# Mutations in a minibinder against Large polyvalent protein associated domain-containing protein

The target is Large polyvalent protein associated domain-containing protein.

Target sequence: MTPRKEIFIKVKEALNSIPQIELVDFFRGQFSNGKEHYPNCYTAALIRINNIAYDTMTQSNQEGETSIDVILYCKDGWMDQHNQTADPDHGFMEIDLQDAIVEALQFLKGEQFKPLQQTEDDTEDINHEGIMSFKSSFTTRVYRKIKPKYTKRSISLTS

Starting binder sequence: GLSFASRYDDYRDLMRRLREAVRAFFRNGRDEDLYREIKEIIRQLRDEFDGLPFLDDLYDTLWRKDGDDAEREALRILDQ

Co-folded model of the target and the binder:
Amino acid sequence: MTPRKEIFIKVKEALNSIPQIELVDFFRGQFSNGKEHYPNCYTAALIRINNIAYDTMTQSNQEGETSIDVILYCKDGWMDQHNQTADPDHGFMEIDLQDAIVEALQFLKGEQFKPLQQTEDDTEDINHEGIMSFKSSFTTRVYRKIKPKYTKRSISLTS
Amino acid sequence: GLSFASRYDDYRDLMRRLREAVRAFFRNGRDEDLYREIKEIIRQLRDEFDGLPFLDDLYDTLWRKDGDDAEREALRILDQ
């Protein structure tokens, strides 16, 4: 299993423990091609695992760093907040949900990645139409063991 | 000749530094600066010398194992 796959599985499992999140999936540019491609649910957490640049450390071992973005989509929630005609506590539900995401993912670890550490708390402009969402970003180190493709030869040590 | 003797001295120096850094790493709570130093020494050994299979086992021990067993295994690998 690759580090990218393990990270996705572990993050998805952690986010699925949050009952208010209806959908957890890959971020695949759902917001770039019209509203028919938007998540068909009230709340979604979309996972984007960014570039992993590996350094070769030893013959069979590589180490890399990556960042993970969790993009929180809440249908109507964020845009509905803090109208003086609306429930004043409604807008806090999205921030509370973002806090739950951070609590679920901070220090999450696996066999091939070290504990996640949050690096960014930001908003995400989903489609250039002014629809804003929340983004939580995390960093980690990753490990990959590569089995060498080789012809076996005797090892000669001179000492 | 003299080139071989110079490389042997470089190897011994790197191995001494690596052993000291590994011991310090475990005894200082897996300090991140010491980990970075260990990685740099491993890179130098890999770049300057061929056929060092113990580096795979050492790196795997540093990444996957914890506690006093990890320190003992790492030092055992370096003493071979």

All structures and effects on binding here are computational predictions, not measurements.

## I42N

The starting design is the first running best. Its I42, on helix 2, only grazes target M57 and T58. As a variant of the running best, I42N is a weaker predicted binder. No reliable complex emerges, perhaps because polar asparagine undermines hydrophobic packing beside the interface.

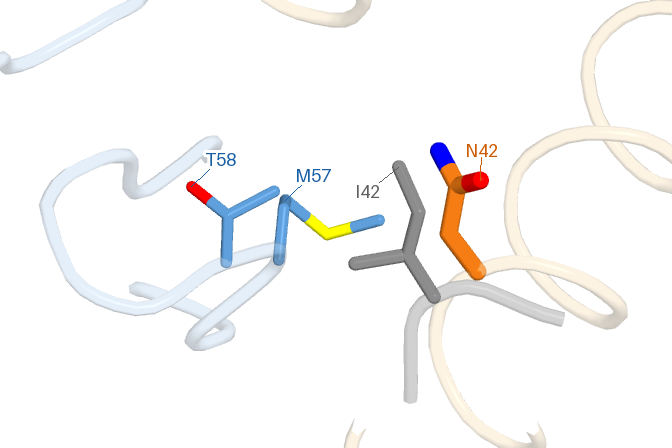
I42N beside target M57 and T58, with the old side chain gray, the new one orange and target residues blue. Throughout, dashed lines are the polar contacts of just the one model drawn; only those that persist from model to model count as bonds in the text.

## Y35E/W63Q

Binder Y35 hydrogen-bonds to target E63 and lies against R141, while binder W63 nestles among target E63, F113, K114, R141, V142 and Y143. Probably, Y35E/W63Q leaves the binder binding less tightly. Its placement becomes uncertain, and either lost aromatic side chain could be responsible.

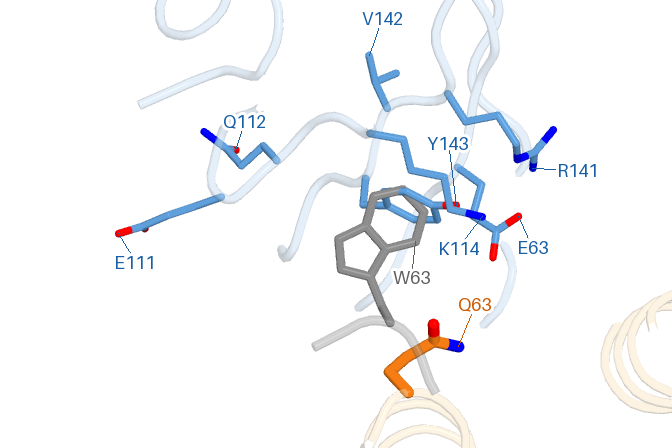
W63Q among target E63, K114, R141, V142 and Y143.

## K39R/R46H

Binder K39 forms a salt bridge with target E63 and touches M57; binder R46 hydrogen-bonds to the target T56 backbone. If the binder takes on K39R/R46H, its engagement will likely be preserved. R39 bridges both D55 and E63 of the target, possibly offsetting the bond lost as H46 settles against target M57 and T58. Neither mutation is kept.

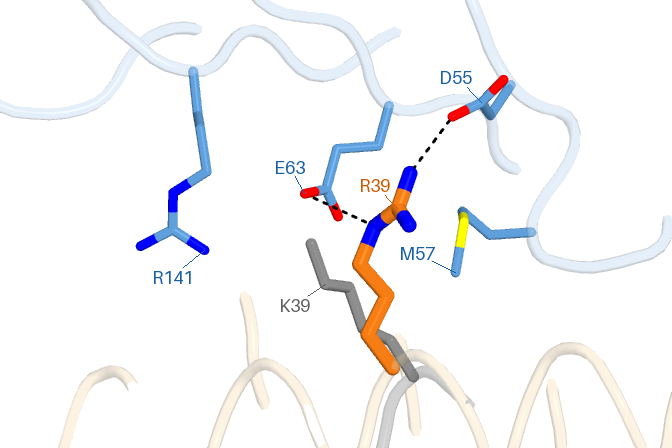
K39R near target D55, M57, E63 and R141.

## R7A

Binder R7, on helix 1, has no lasting target contact. R7A is predicted to be about as effective a binder as the running best and is set aside. Alanine also stays out of the interface, although binder R43 loses contact with target M57.

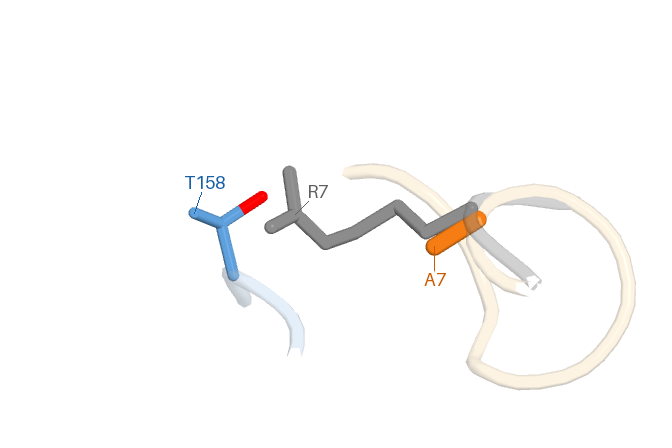
R7A near target T158, with the old binder laid onto the new pose.

## E32K/L55F

Binder E32 forms a salt bridge with target R141, and L55, on helix 3, rests against target T58. Probably, E32K/L55F leaves the binder binding far less tightly. No dependable pose remains. Lysine may repel target R141, or phenylalanine may crowd T58.

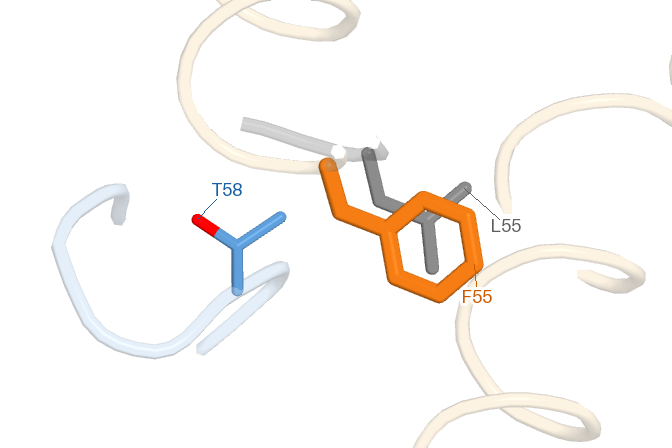
L55F beside target T58.

## I42L/R46Q

Binder I42 skims target M57 and T58, and R46 bonds to the target T56 backbone. With I42L/R46Q, engagement will likely be preserved. The pose shifts, L42 keeps the glancing contacts, and Q46 leans on target T58. Leucine may supply the hydrophobicity that asparagine lacks, and the backbone bond appears dispensable. The running best is unchanged.

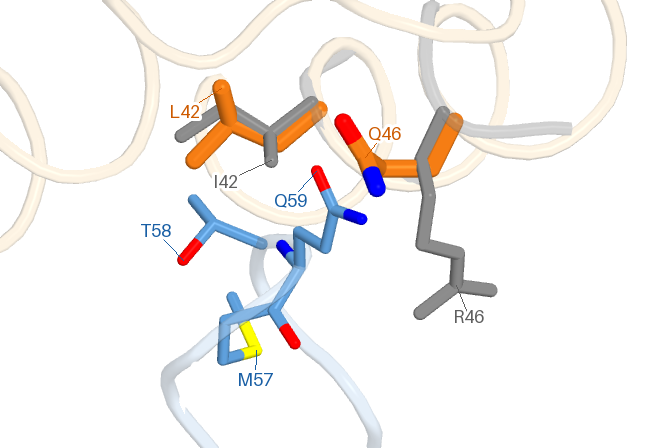
I42L/R46Q near target M57, T58 and Q59, with the old binder laid onto the new pose.

## R43H/D56N

Binder R43 pairs with target D55 and touches M57, while binder D56 hydrogen-bonds along target T58 to N61. R43H/D56N is a roughly equal binder in prediction and is not retained. H43 hydrogen-bonds to target D55, and N56 keeps the bonds to target T58, Q59 and S60, suggesting that hydrogen bonding matters more here than charge.

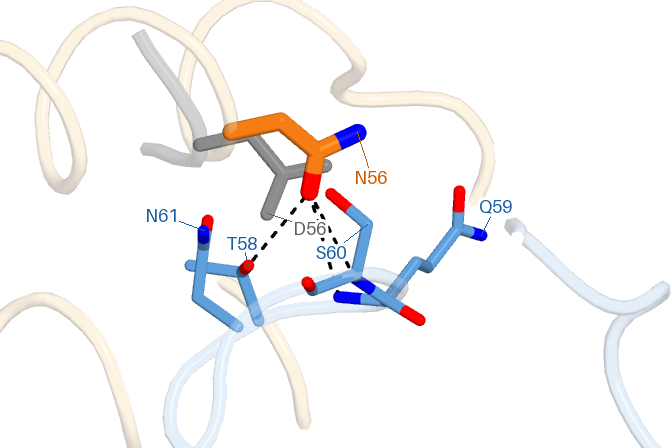
D56N beside target T58, Q59, S60 and N61.

## K39W/D56T

Binder K39 pairs with target E63, and D56 bonds to the target loop around S60. Probably, K39W/D56T leaves the binder binding much less tightly. The mutant has no well-defined placement. Tryptophan cannot form the salt bridge, and branched threonine may fit the loop poorly.

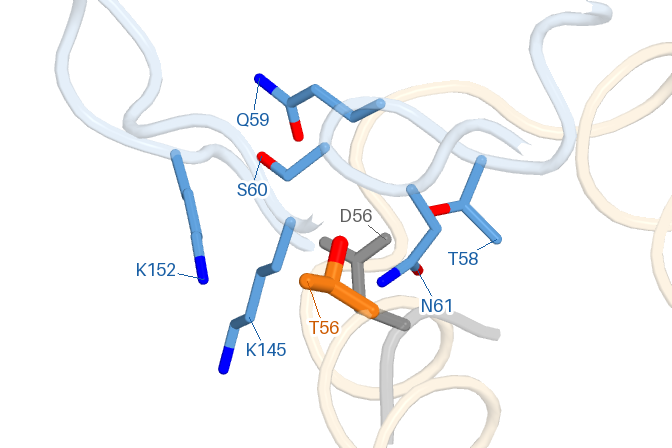
D56T near target T58, Q59, S60 and N61.

## R46W/R64S

Binder R46 bonds to the target T56 backbone; R64 pairs with target E111 and lies against Y143. If the binder takes on R46W/R64S, its engagement will likely be impaired. The complex is too uncertain to read, but tryptophan may be too bulky, or serine too small to cover target Y143.

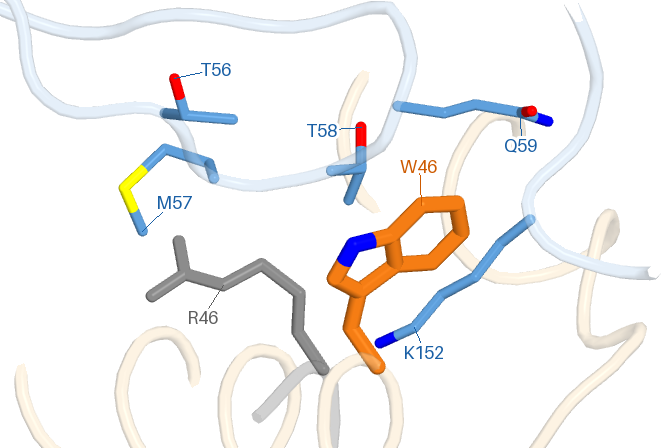
R46W near target T56, M57, T58 and Q59.

## Y35N/R46L

Binder Y35 contacts target E63 and R141, and binder R46 reaches target T56. Y35N/R46L is a far weaker predicted binder than the running best, with no trustworthy pose. Since position 46 accepts histidine and glutamine in other mutants, the lost tyrosine is the likelier cause.

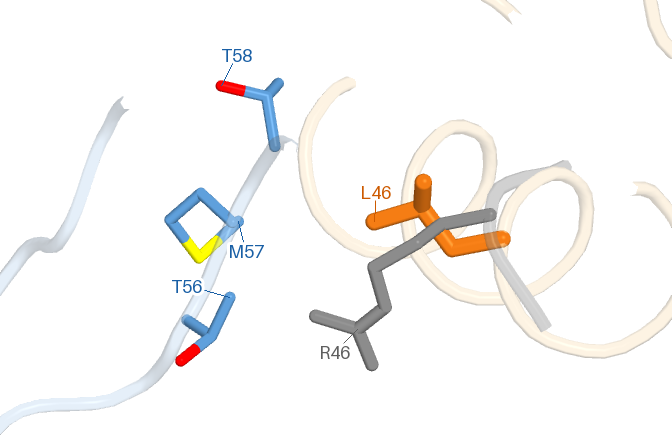
R46L near target T56, M57 and T58, with the mutant laid onto the earlier design's pose.

## K39Y/W63F

Binder K39 and W63 both meet target E63, and W63 extends across the target patch around K114 and Y143. Probably, K39Y/W63F leaves the binder binding far less tightly. No convincing complex forms; the missing charge, the smaller ring or both may be responsible.

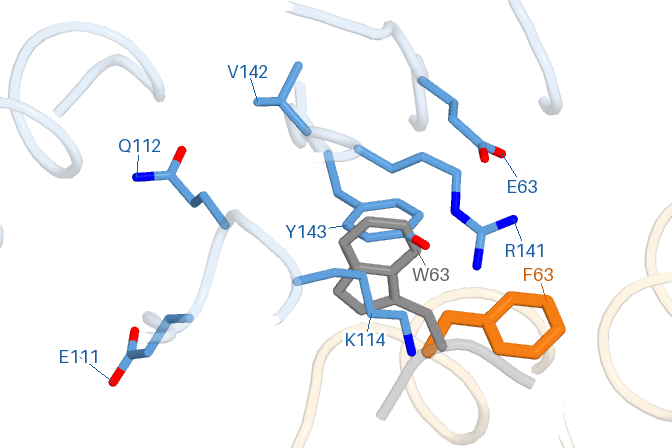
W63F among target E63, K114, R141, V142 and Y143.

## L52P/A70G

Binder L52, in the loop before helix 3, and A70, on helix 4, make no persistent target contact. If the binder takes on L52P/A70G, its engagement will likely be enhanced, and this mutant becomes the running best. Neither new residue holds the target, and binder R43 slips off target M57, so the contacts do not explain the gain.

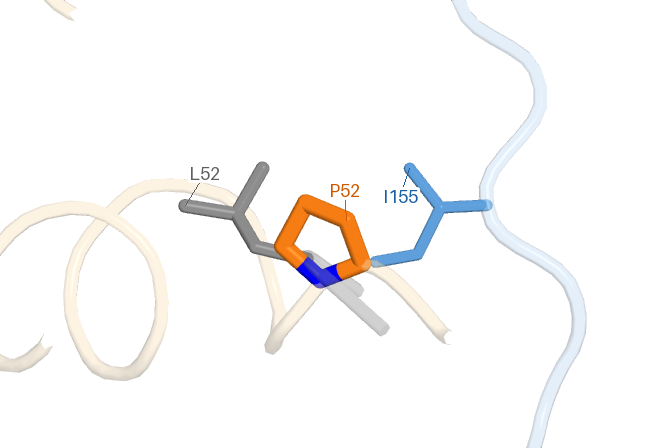
L52P with target I155.

## Y35R/Y59F

Binder Y35 and Y59 both hydrogen-bond to target E63, and Y59 also lies against target M57, T58, N61 and Y143. As a variant of the running best, Y35R/Y59F is a weaker predicted binder. F59 keeps the packing without the hydrogen bond. R35 pairs with target E63 but sits close to the positive R141, a repulsion that may outweigh the salt bridges gained here and elsewhere.

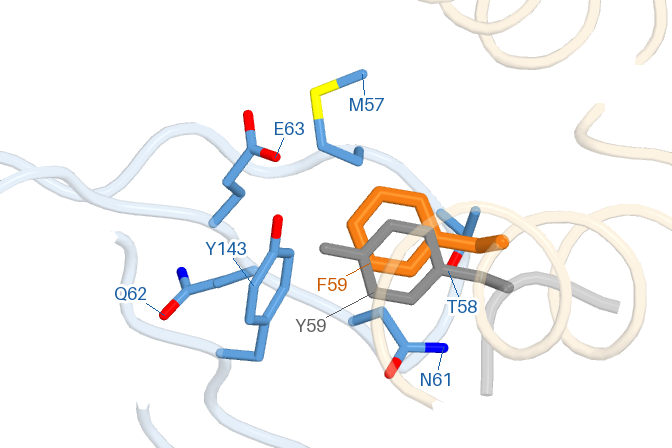
Y59F among target M57, T58, N61, E63 and Y143.

## D57A

Binder D57, on helix 3, lacks any stable target contact. Probably, D57A leaves the binder binding about as tightly, and it is not kept. Alanine likewise finds no partner, consistent with a position outside the interface.

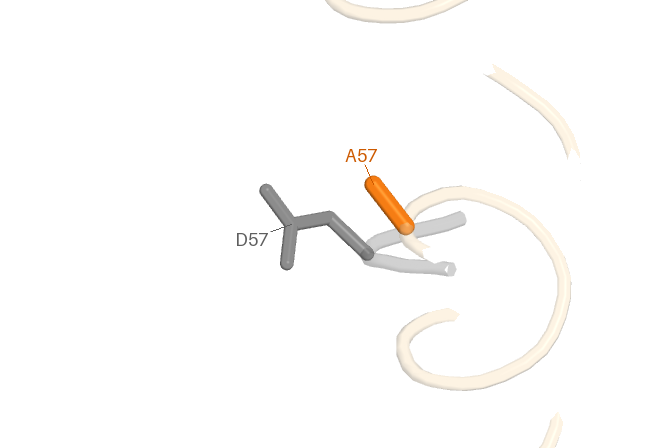
D57A, with no target residue close enough to be drawn.

## Y8L

Binder Y8, on helix 1, does not consistently touch the target. With Y8L, engagement will likely be preserved, and the running best stands. L8 also stays clear. Binder R64 loses its salt bridge with target E111, suggesting that this pair contributes little.

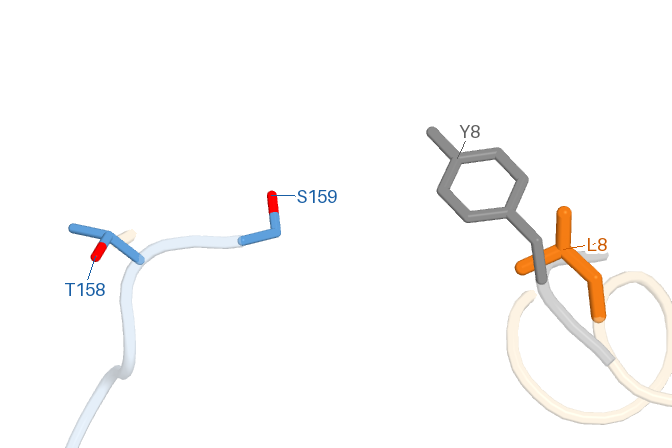
Y8L near target T158 and S159.

## E32K/Y35A

Binder E32 and Y35 both contact target R141, and Y35 also bonds to target E63. E32K/Y35A is a much weaker predicted binder and cannot be placed reliably. The mutations plausibly strip target R141 of its aromatic neighbour while replacing its acidic partner with a like charge.

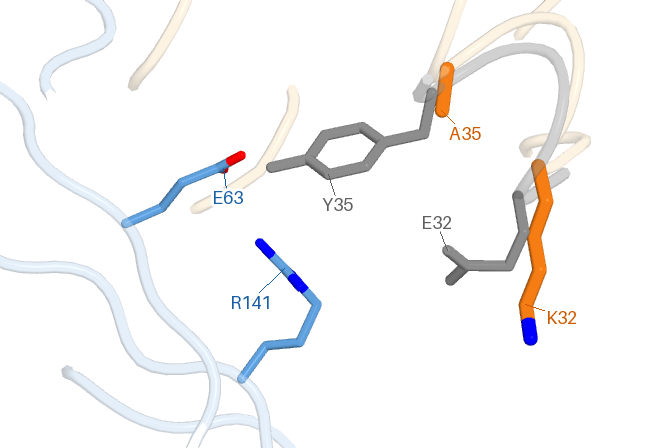
E32K/Y35A beside target E63 and R141.

## Y59F

Binder Y59 sits against target M57, T58, N61 and Y143, offering its hydroxyl to E63. Probably, Y59F alone leaves the binder binding more tightly, and it joins the running best. F59 retains that packing and extends it to target E63. Binder R43 regains target M57, and binder R64 bonds to the target E111 backbone. The hydroxyl may not repay the cost of burial, since target E63 has other partners. This result also implicates Y35R in the decline of Y35R/Y59F.

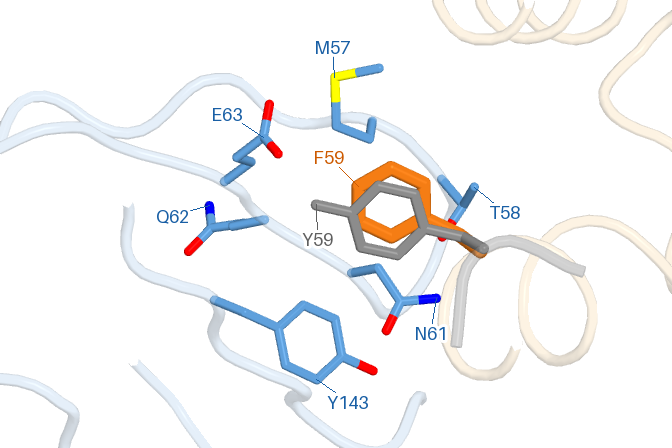
Y59F surrounded by target M57, T58, N61, E63 and Y143.

## D60E/R64F

Binder D60 hydrogen-bonds to target Y143, and R64 holds target E111 by both side chain and backbone. If the binder takes on D60E/R64F, its engagement will likely be enhanced, and both mutations are kept. The longer E60 forms a salt bridge with target K145, while F64 lies against target Y143. Binder W63 now hydrogen-bonds to target E63 and touches Q112. The new charge pair and aromatic packing may both help, but neither mutation is tested alone.

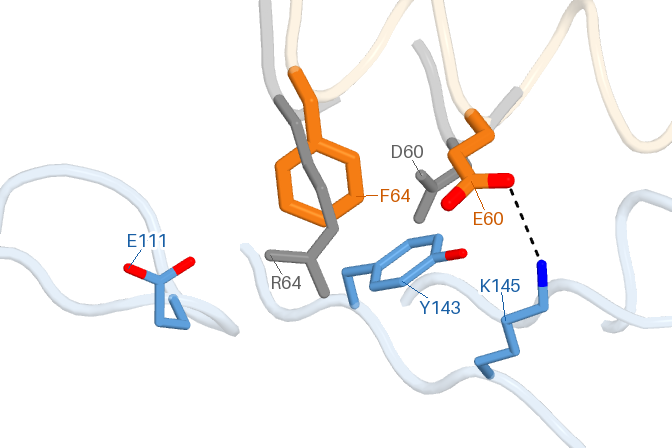
D60E/R64F beside target E111, Y143 and K145.

## L52P/Y59F/D60E/R64F/A70G

The best design overall carries these mutations and is predicted to bind far better than the starting design.

Final binder sequence: GLSFASRYDDYRDLMRRLREAVRAFFRNGRDEDLYREIKEIIRQLRDEFDGPPFLDDLFETLWFKDGDDGEREALRILDQ

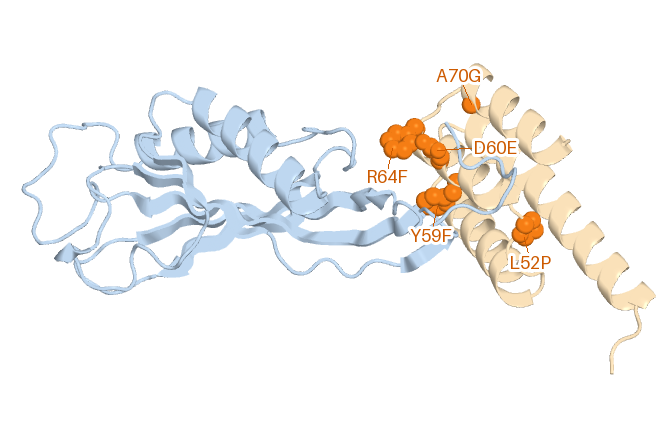
The final complex, with the target pale blue, the binder pale orange and side chains that differ from the start as orange spheres.

## What the target wants from a binder

The predictions favor an interface carried by binder helices 2 and 3. On helix 2, they favor an acid at 32 for target R141, tyrosine at 35 for target E63 and R141, and lysine or arginine at 39 for target E63. Position 42 suits an aliphatic residue, while 43 and 46 tolerate some polar substitutes.

On helix 3, they favor leucine at 55, aspartate or asparagine at 56 for the target loop around S60, and tryptophan at 63. Phenylalanine is preferred to tyrosine at 59, and glutamate at 60 with phenylalanine at 64 complements target K145 and Y143. Away from the interface, P52 and G70 help as a pair, for reasons unknown.

The predictions disfavor asparagine at binder position 42 and arginine at 35. They also argue against lysine at 32, aromatics at 39 and other replacements of Y35 or W63, although that evidence comes only from double mutants.